The target is an ankyrin repeat protein from the Terrabacteria group, possibly a single domain of it.

Target sequence: MIDALLDAGADIEAPGAVIASGTPLDDAVAFGQWNAARRLVERGAQTKLWHDAALGLLDHLKESFIGSTVPTPDEITKAFWCACYGGQKSTAEYLLEHDADINWIGYDKLPPLDTARRSNDCELVEWLRSRGALSAGDLG

Starting nanobody, numbered sequentially along the chain: QVQLQESGGGLVQAGGSLRLSCVASGRDIHGHSMVWFRQAPGKERKFVAAIGVLGAKYAESVKGRFTISRDNAKNTVHLQMNSLKPEDTAVYYCHSHDSDEDEDYWGKGTQVTVSS

A model of the two together, with the target as the first chain:
């Protein structure tokens, strides 16, 4: 998909392009295009906390916590949700250690456990349950 | 087997509204991206709107007039089309891409005709 956008993006400035309101990396991560997202990062795209979380870029994610401005609790919880969405236990674990809300009902009305199950990553799902994550049905 | 079925098309006068639906079967749609495309006669299929897990995107030509939404309980994606123009006349297709399986799923389309 992203290669097709880049190929079609000989006119990427054309009105109506899929990425008209966000960066290509924003779109790739937001729409679950993991291979495209990784290629963009390899080509030098700048990442935000939630990108790092979803893509499992733990070393880069940690850099956000050692500067003069650290992520807000809301940013940490949203990034944790995105780590679960991306199937990334390493970044999810780090963000949970920084007080992410493990049961925040997030995007698409899904808690982290439910979005984590999309990836079929049994290790992440089992870990989440061991830490108190609940499905939407159990939270309601 | 995943199947997508569009409905809600029809004939409407310019300035009117229509609401399209795309019902999925064979998997849950929540947690996945869903996209609307349209194809006018003799033209290429063009992006209209997408709803992803983290938000929605719109083609510039429909921004402010169309709204994409989903009803996870009914496994359905909707496209609310307001302030319709003759240029919106097309067959509208629902599309889903599964990045984990690298599979594309398309509906058969629903015709929208906007008369001047």
């Amino acid at each position: 998909m992203i290669d097709a956008l880049l190929d079609a993006g000989a006119d990427i400035e054309a009105p109506g392009a899929v990425i008209a309101s966000g960066t290509p990396l924003d779109d790739a991560v937001a729409f679950g295009q993991w291979n495209a997202a990784r290629r963009l990062v390899e080509r030098g795209a700048q990442t935000k906390l939630w990108h790092d979380a979803a893509l499992g870029l733990l070393d880069h994610l940690k850099e956000s916590f050692i500067g003069s401005t650290v992520p807000t609790p809301d940013e940490i919880t949203k990034a944790f949700w995105c780590a679960c969405y991306g199937g990334q236990k390493s970044t999810a674990e780090y963000l949970l250690e920084h007080d992410a809300d493990i049961n925040w009902i997030g995007y698409d009305k899904l808690p982290p456990l439910d979005t984590a199950r999309r990836s079929n990553d049994c290790e992440l799902v089992e870990w989440l349950r061991s830490r108190g994550a609940l499905s939407a049905g159990d939270l309601g | 087997q995943v199947q997508l079925q569009e409905s809600g098309g029809g004939l409407v006068q310019a300035g009117g509204s229509l609401r399209l639906s795309c019902v999925a079967s064979g998997r849950d749609i929540h947690g996945h991206s869903m996209v609307w495309f349209r194809q006018a006669p003799g033209k290429e299929r063009k992006f209209v709107a997408a709803i992803g897990v983290l938000g929605a995107k719109y083609a510039e030509s429909v921004k402010g007039r169309f709204t994409i939404s989903r009803d996870n309980a009914k496994n359905t994606v909707h496209l609310q089309m307001n302030s319709l123009k003759p240029e919106d006349t097309a067959v509208y297709y629902c599309h889903s891409h599964d990045s984990d399986e690298d599979e594309d799923y398309w509906g058969k389309g629903t015709q929208v005709t906007v008369s001047s």

Every structure and outcome here is a computed prediction, not a measurement.

The first step makes two mutations in the binder's CDR2, Ala50Phe and Ile51Tyr. Ala50 rests against target Phe31, which Ile51 only grazes. The variant is inferior to the starting design by the score and has no reliable predicted pose. Two aromatic rings may be too bulky here, though neither can be blamed separately.

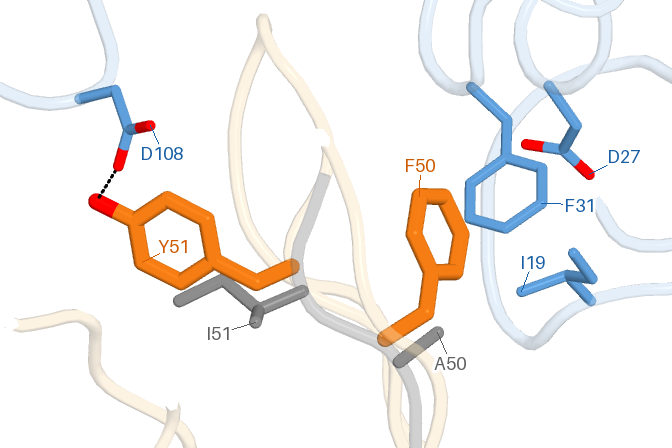
Ala50Phe and Ile51Tyr with target Ile19, Asp27, Phe31 and Asp108, showing old side chains in gray, new ones in orange and target residues in blue. Each close-up shows one of several predicted models, with close polar atoms joined by dashes; the discussion ignores those that don't recur across predictions.

Again from the starting design, Asp100Phe replaces a CDR3 aspartate that hardly reaches target Trp34, Arg118 and Ser119. The result is superior by the score and becomes the running best. Phe100 packs against all three and target Gly86, probably filling a site that the short, charged aspartate leaves open. The pose shifts, adding hydrogen bonds from binder His30 to the target Asp108 backbone and from binder Ser99 to Trp34.

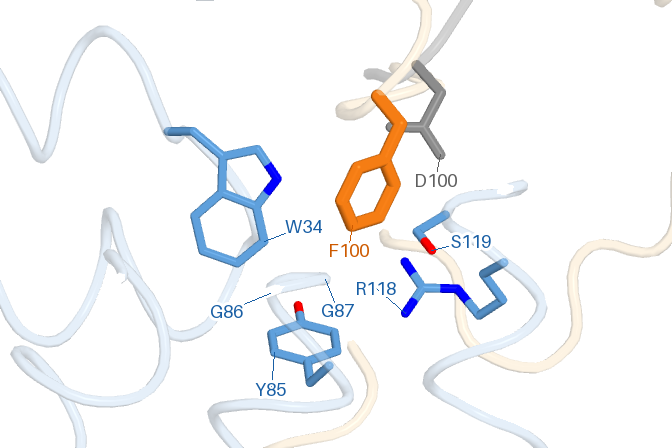
Asp100Phe with target Trp34, Gly86, Arg118 and Ser119.

Lys57Tyr changes a CDR2 lysine that lies against target Phe31 and forms a salt bridge with target Asp27. By the score it is inferior, and it is dropped. No dependable pose emerges, plausibly because neutral tyrosine cannot keep the charge pair.

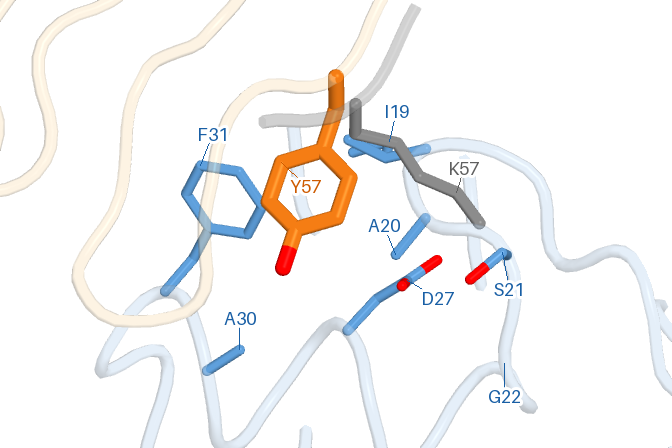
Lys57Tyr with target Ser21, Asp27 and Phe31.

Ala50Gln revisits the CDR2 alanine touching target Phe31. This variant is far inferior by the score and cannot be placed confidently on the target. Both larger residues tried here accompany a lost pose, which suggests there is little room.

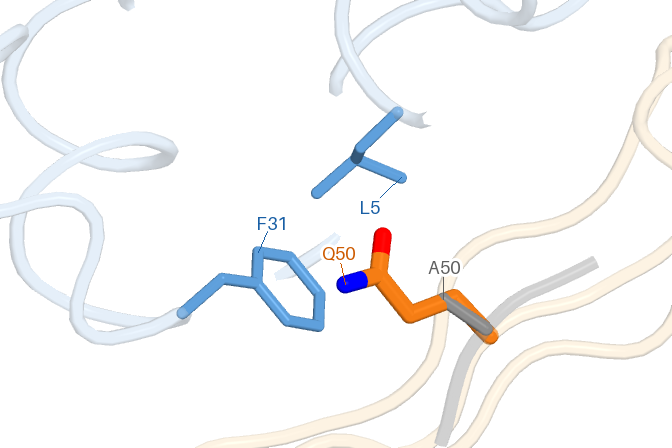
Ala50Gln with target Leu5 and Phe31.

The next step pairs Gly31Arg in CDR1 with Ile51Val in CDR2. The glycine backbone hydrogen-bonds to target Asp108 and Arg118, while the isoleucine brushes target Phe31. The pair is inferior by the score. Val51 remains peripheral, and Arg31 packs against Arg118 and keeps that bond but loses the one to Asp108. The recently gained bonds from binder His30 and Ser99 also disappear. CDR1 may need glycine's backbone freedom, although the mutations are not separated.

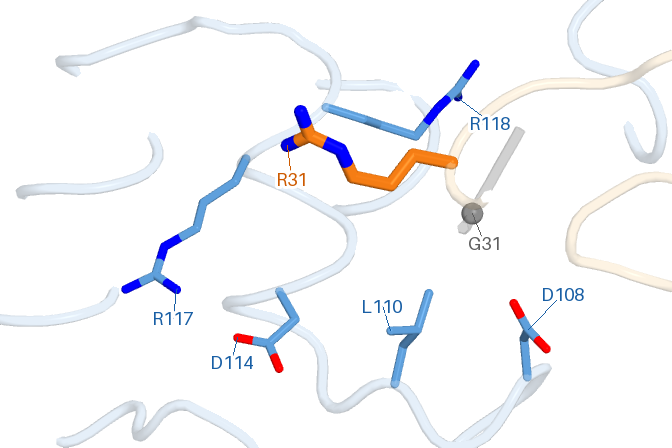
Gly31Arg with target Asp108, Leu110 and Arg118.

Lys57Trp and Phe100Leu together alter the CDR2 partner of target Asp27 and the CDR3 ring beside target Trp34 and Arg118. The design is far inferior to the running best by the score. It has no trustworthy pose, and losing the charge, the ring or both could be responsible.

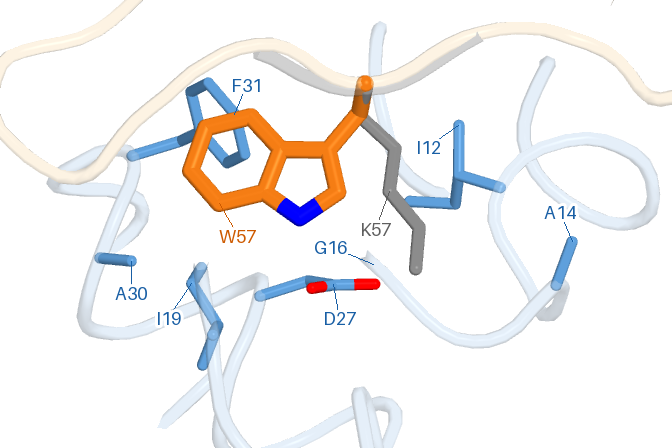
Lys57Trp laid onto the earlier design's pose, with target Ile19, Asp27 and Phe31.

Gly52Ile adds a branched side chain to a CDR2 position that only skims target Phe31. It is inferior by the score, and its placement is uncertain. Isoleucine may crowd the ring or distort the loop.

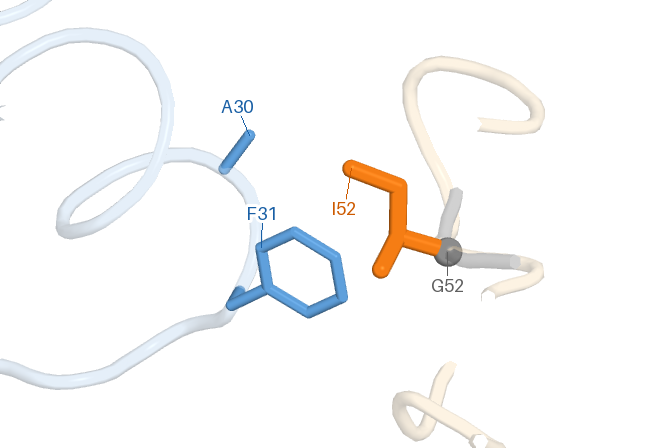
Gly52Ile with target Ala30 and Phe31.

Ser33Thr modifies a CDR1 serine that touches target Phe31 and hydrogen-bonds to its backbone. Superior by the score, it joins Phe100 in the running best. Threonine keeps both interactions, while binder Ser99 stops packing against target Gly32. The contacts do not explain the gain, though the extra methyl might improve the fit or steady the hydroxyl.

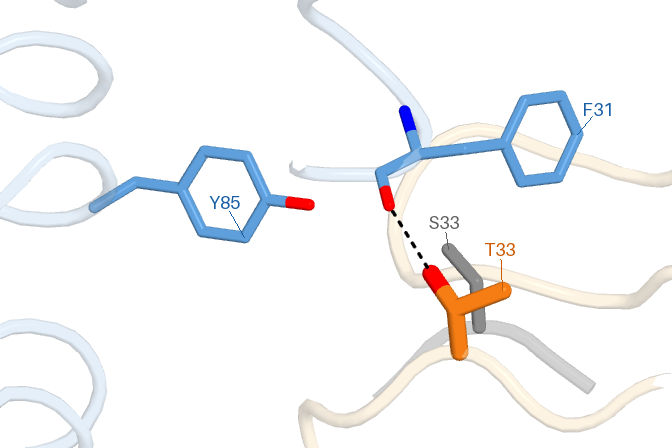
Ser33Thr with target Phe31 and Tyr85.

Thr33Ser then restores the serine beside target Phe31, alongside Ser99Pro, which replaces a CDR3 residue hydrogen-bonded to target Trp34. The combination is inferior by the score, so Thr33 stays. Ser33 keeps the same contacts, and Pro99 trades the hydrogen bond for packing against target Gly32 and Trp34. The reversion alone could account for the decline, leaving proline's effect unclear.

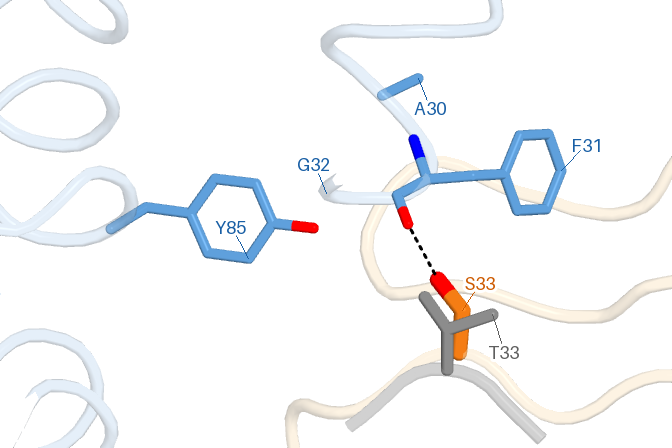
Thr33Ser with target Phe31, Gly32 and Tyr85.

Gly55Ala puts a methyl on a CDR2 glycine that lightly touches target Val18, Ile19 and Phe31. By the score, the variant is inferior. Ala55 packs against Phe31, the pose shifts, and binder Val53 reaches target Tyr107. The added contacts may come at the cost of a strained loop or a poorer overall fit.

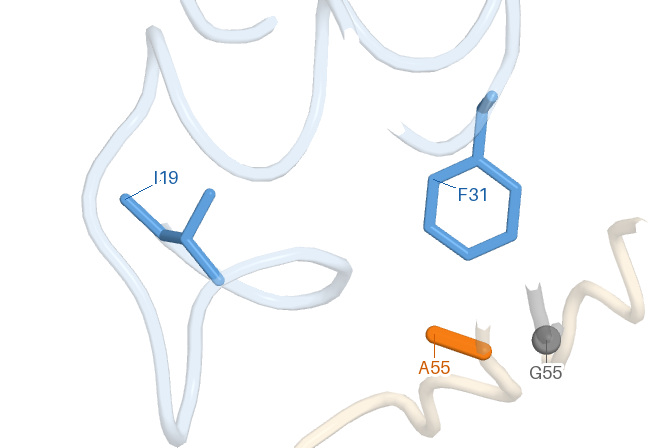
Gly55Ala with target Ile19 and Phe31.

Thr33Leu exchanges the CDR1 threonine bonded to the target Phe31 backbone for a larger, nonpolar residue. It is far inferior by the score. Leucine contacts target Leu5 and Phe31, and binder Val53 gains packing, but the hydrogen bond is gone. Since serine and threonine both make that bond, a small hydroxyl side chain seems to matter more here than extra hydrophobic contact.

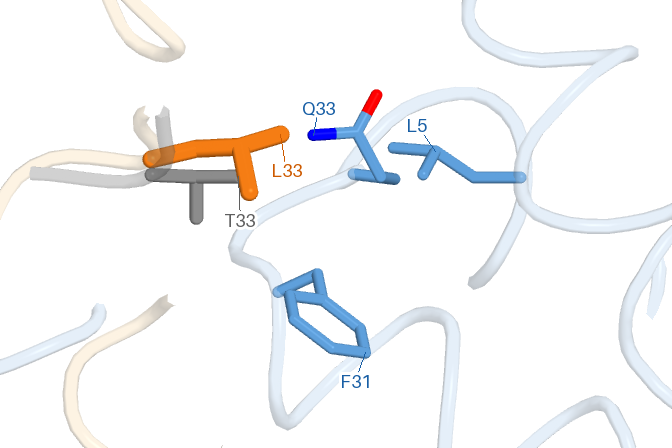
Thr33Leu with target Leu5, Phe31 and Gln33.

Ser99Phe and Phe100Gln move the CDR3 aromatic ring one position earlier. Beforehand, Ser99 hydrogen-bonds to target Trp34, and Phe100 sits among target Trp34, Gly86, Arg118 and Ser119. The outcome is far inferior by the score, with no reliable pose. A ring at 99 apparently cannot stand in for one at 100, though either mutation could do the damage.

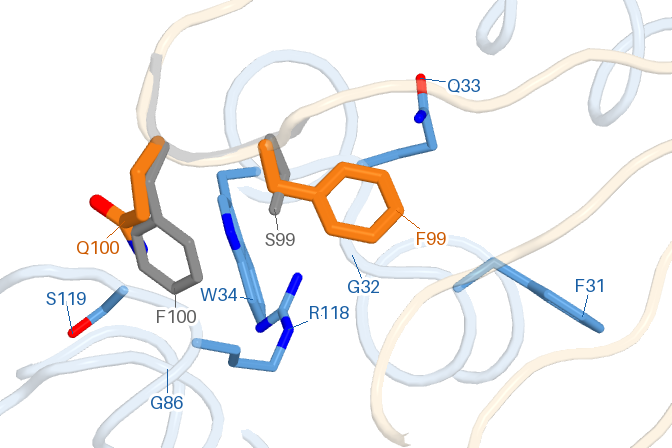
Ser99Phe and Phe100Gln with target Gly32, Trp34, Gly86 and Arg118.

Leu54Met and Lys57Arg come together in CDR2. Leu54 contacts target Ala30, Trp50 and Tyr107, while Lys57 touches target Leu5 and Phe31 and pairs with Asp27. This step is superior by the score, and both mutations carry forward. Met54 keeps the same partners, and Arg57 retains the salt bridge and Phe31 while exchanging Leu5 for target Val18. Binder Val53 gains Tyr107, and binder Ser99 loses its bond to target Trp34. Similar chemistry with longer reach may help, but neither mutation can be credited alone.

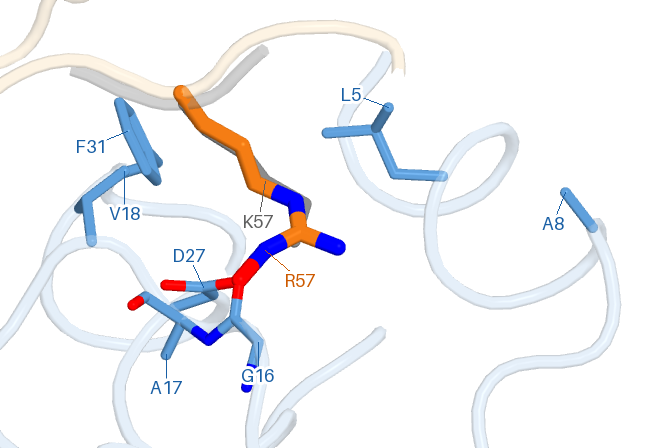
Lys57Arg with target Leu5, Val18, Asp27 and Phe31.

His30Glu in CDR1 is next combined with Gly55Ala in CDR2. His30 lies against target Asp108 and Leu110 and bonds to the Asp108 backbone, while Gly55 grazes target Val18 and Phe31. By the score the pair is far inferior. Ala55 again meets Phe31, and Glu30 keeps only Leu110. Asp108 also loses its contacts with binder Gly31 and Val53, though it gains a bond from Asn72. Repulsion between Glu30 and Asp108 may add to the cost already seen for Ala55.

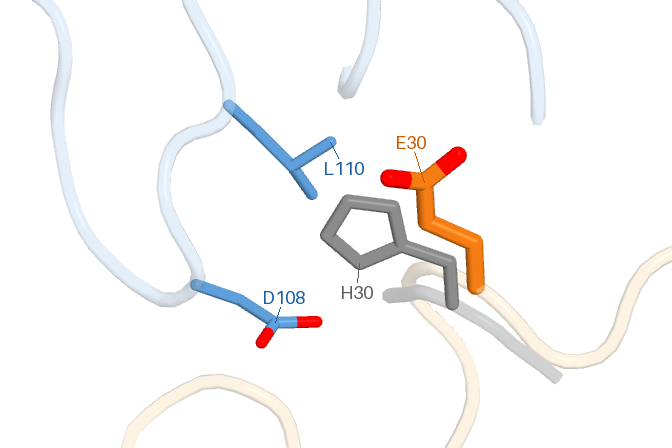
His30Glu with target Asp108 and Leu110.

Ser99Pro returns with a CDR3 neighbor, Glu101Lys. At this point Ser99 bonds to the target Gly32 backbone and touches Trp34, and Glu101 bonds to target Asn120. The design is superior by the score and becomes the running best. Pro99 rests against Trp34, Lys101 scarcely reaches Asn120, and both hydrogen bonds vanish, so the contacts offer no explanation. A stiffer loop or the charge reversal might contribute.

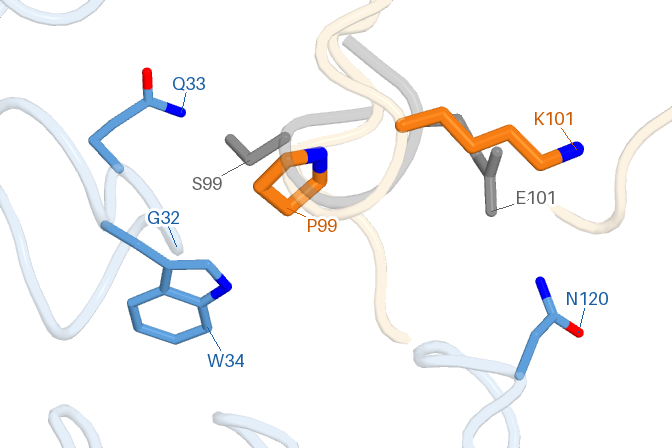
Ser99Pro and Glu101Lys with target Gly32, Trp34 and Asn120.

His30Glu is then tried alone, replacing the histidine that contacts target Asp108 and Leu110. It is inferior by the score and is not kept. Glu30 retains only Leu110, and the bonds to Asp108 from binder positions 30 and 31 are lost again. This supports the inference that an acidic side chain suits this spot poorly.

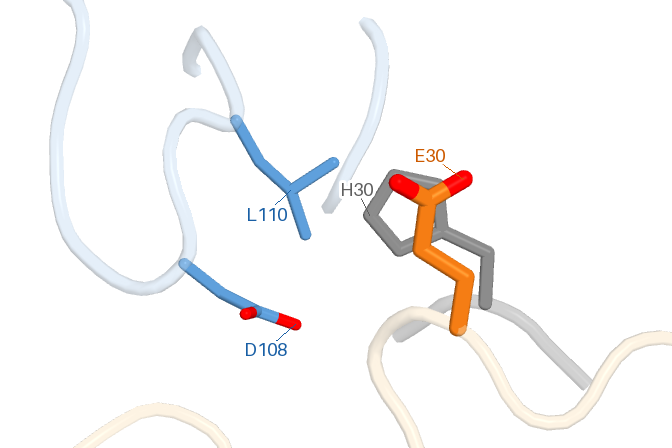
His30Glu with target Asp108 and Leu110.

The best design overall carries Ser33Thr, Leu54Met, Lys57Arg, Ser99Pro, Asp100Phe and Glu101Lys. It is far superior to the start by the score, and its interface is predicted with confidence.

Final sequence: QVQLQESGGGLVQAGGSLRLSCVASGRDIHGHTMVWFRQAPGKERKFVAAIGVMGARYAESVKGRFTISRDNAKNTVHLQMNSLKPEDTAVYYCHSHDPFKDEDYWGKGTQVTVSS

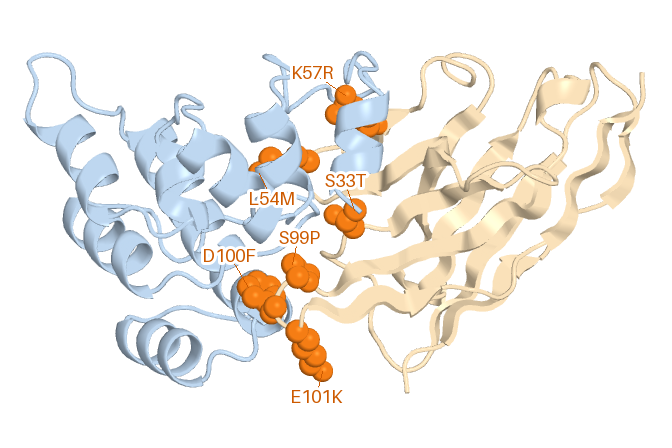
The final complex, with the target in pale blue, the binder in pale orange and side chains that differ from the start as orange spheres.

The predictions favor a binder that fits closely around target Phe31 with small residues: alanine at 50, glycine at 52 and 55, and a hydroxyl at 33, preferably threonine, to bond with the target backbone. They favor a positive side chain at binder 57 for target Asp27, and phenylalanine at 100 for the site lined by target Trp34, Gly86, Arg118 and Ser119. Binder His30 and Gly31 supply hydrogen bonds to target Asp108, which also pairs with framework Arg70.

In the model, hydrophobic residues at binder 53 and 54 cover target Trp50, Trp81, Tyr85 and Tyr107, while framework Phe37 and Phe47 meet the target's N-terminal end. Met54 with Arg57, and Pro99 with Lys101, are supported only as pairs. The predictions disfavor added bulk at binder 50, 52 or 55, leucine at 33, an aromatic at 57, glutamate at 30, and combinations that remove the ring at 100.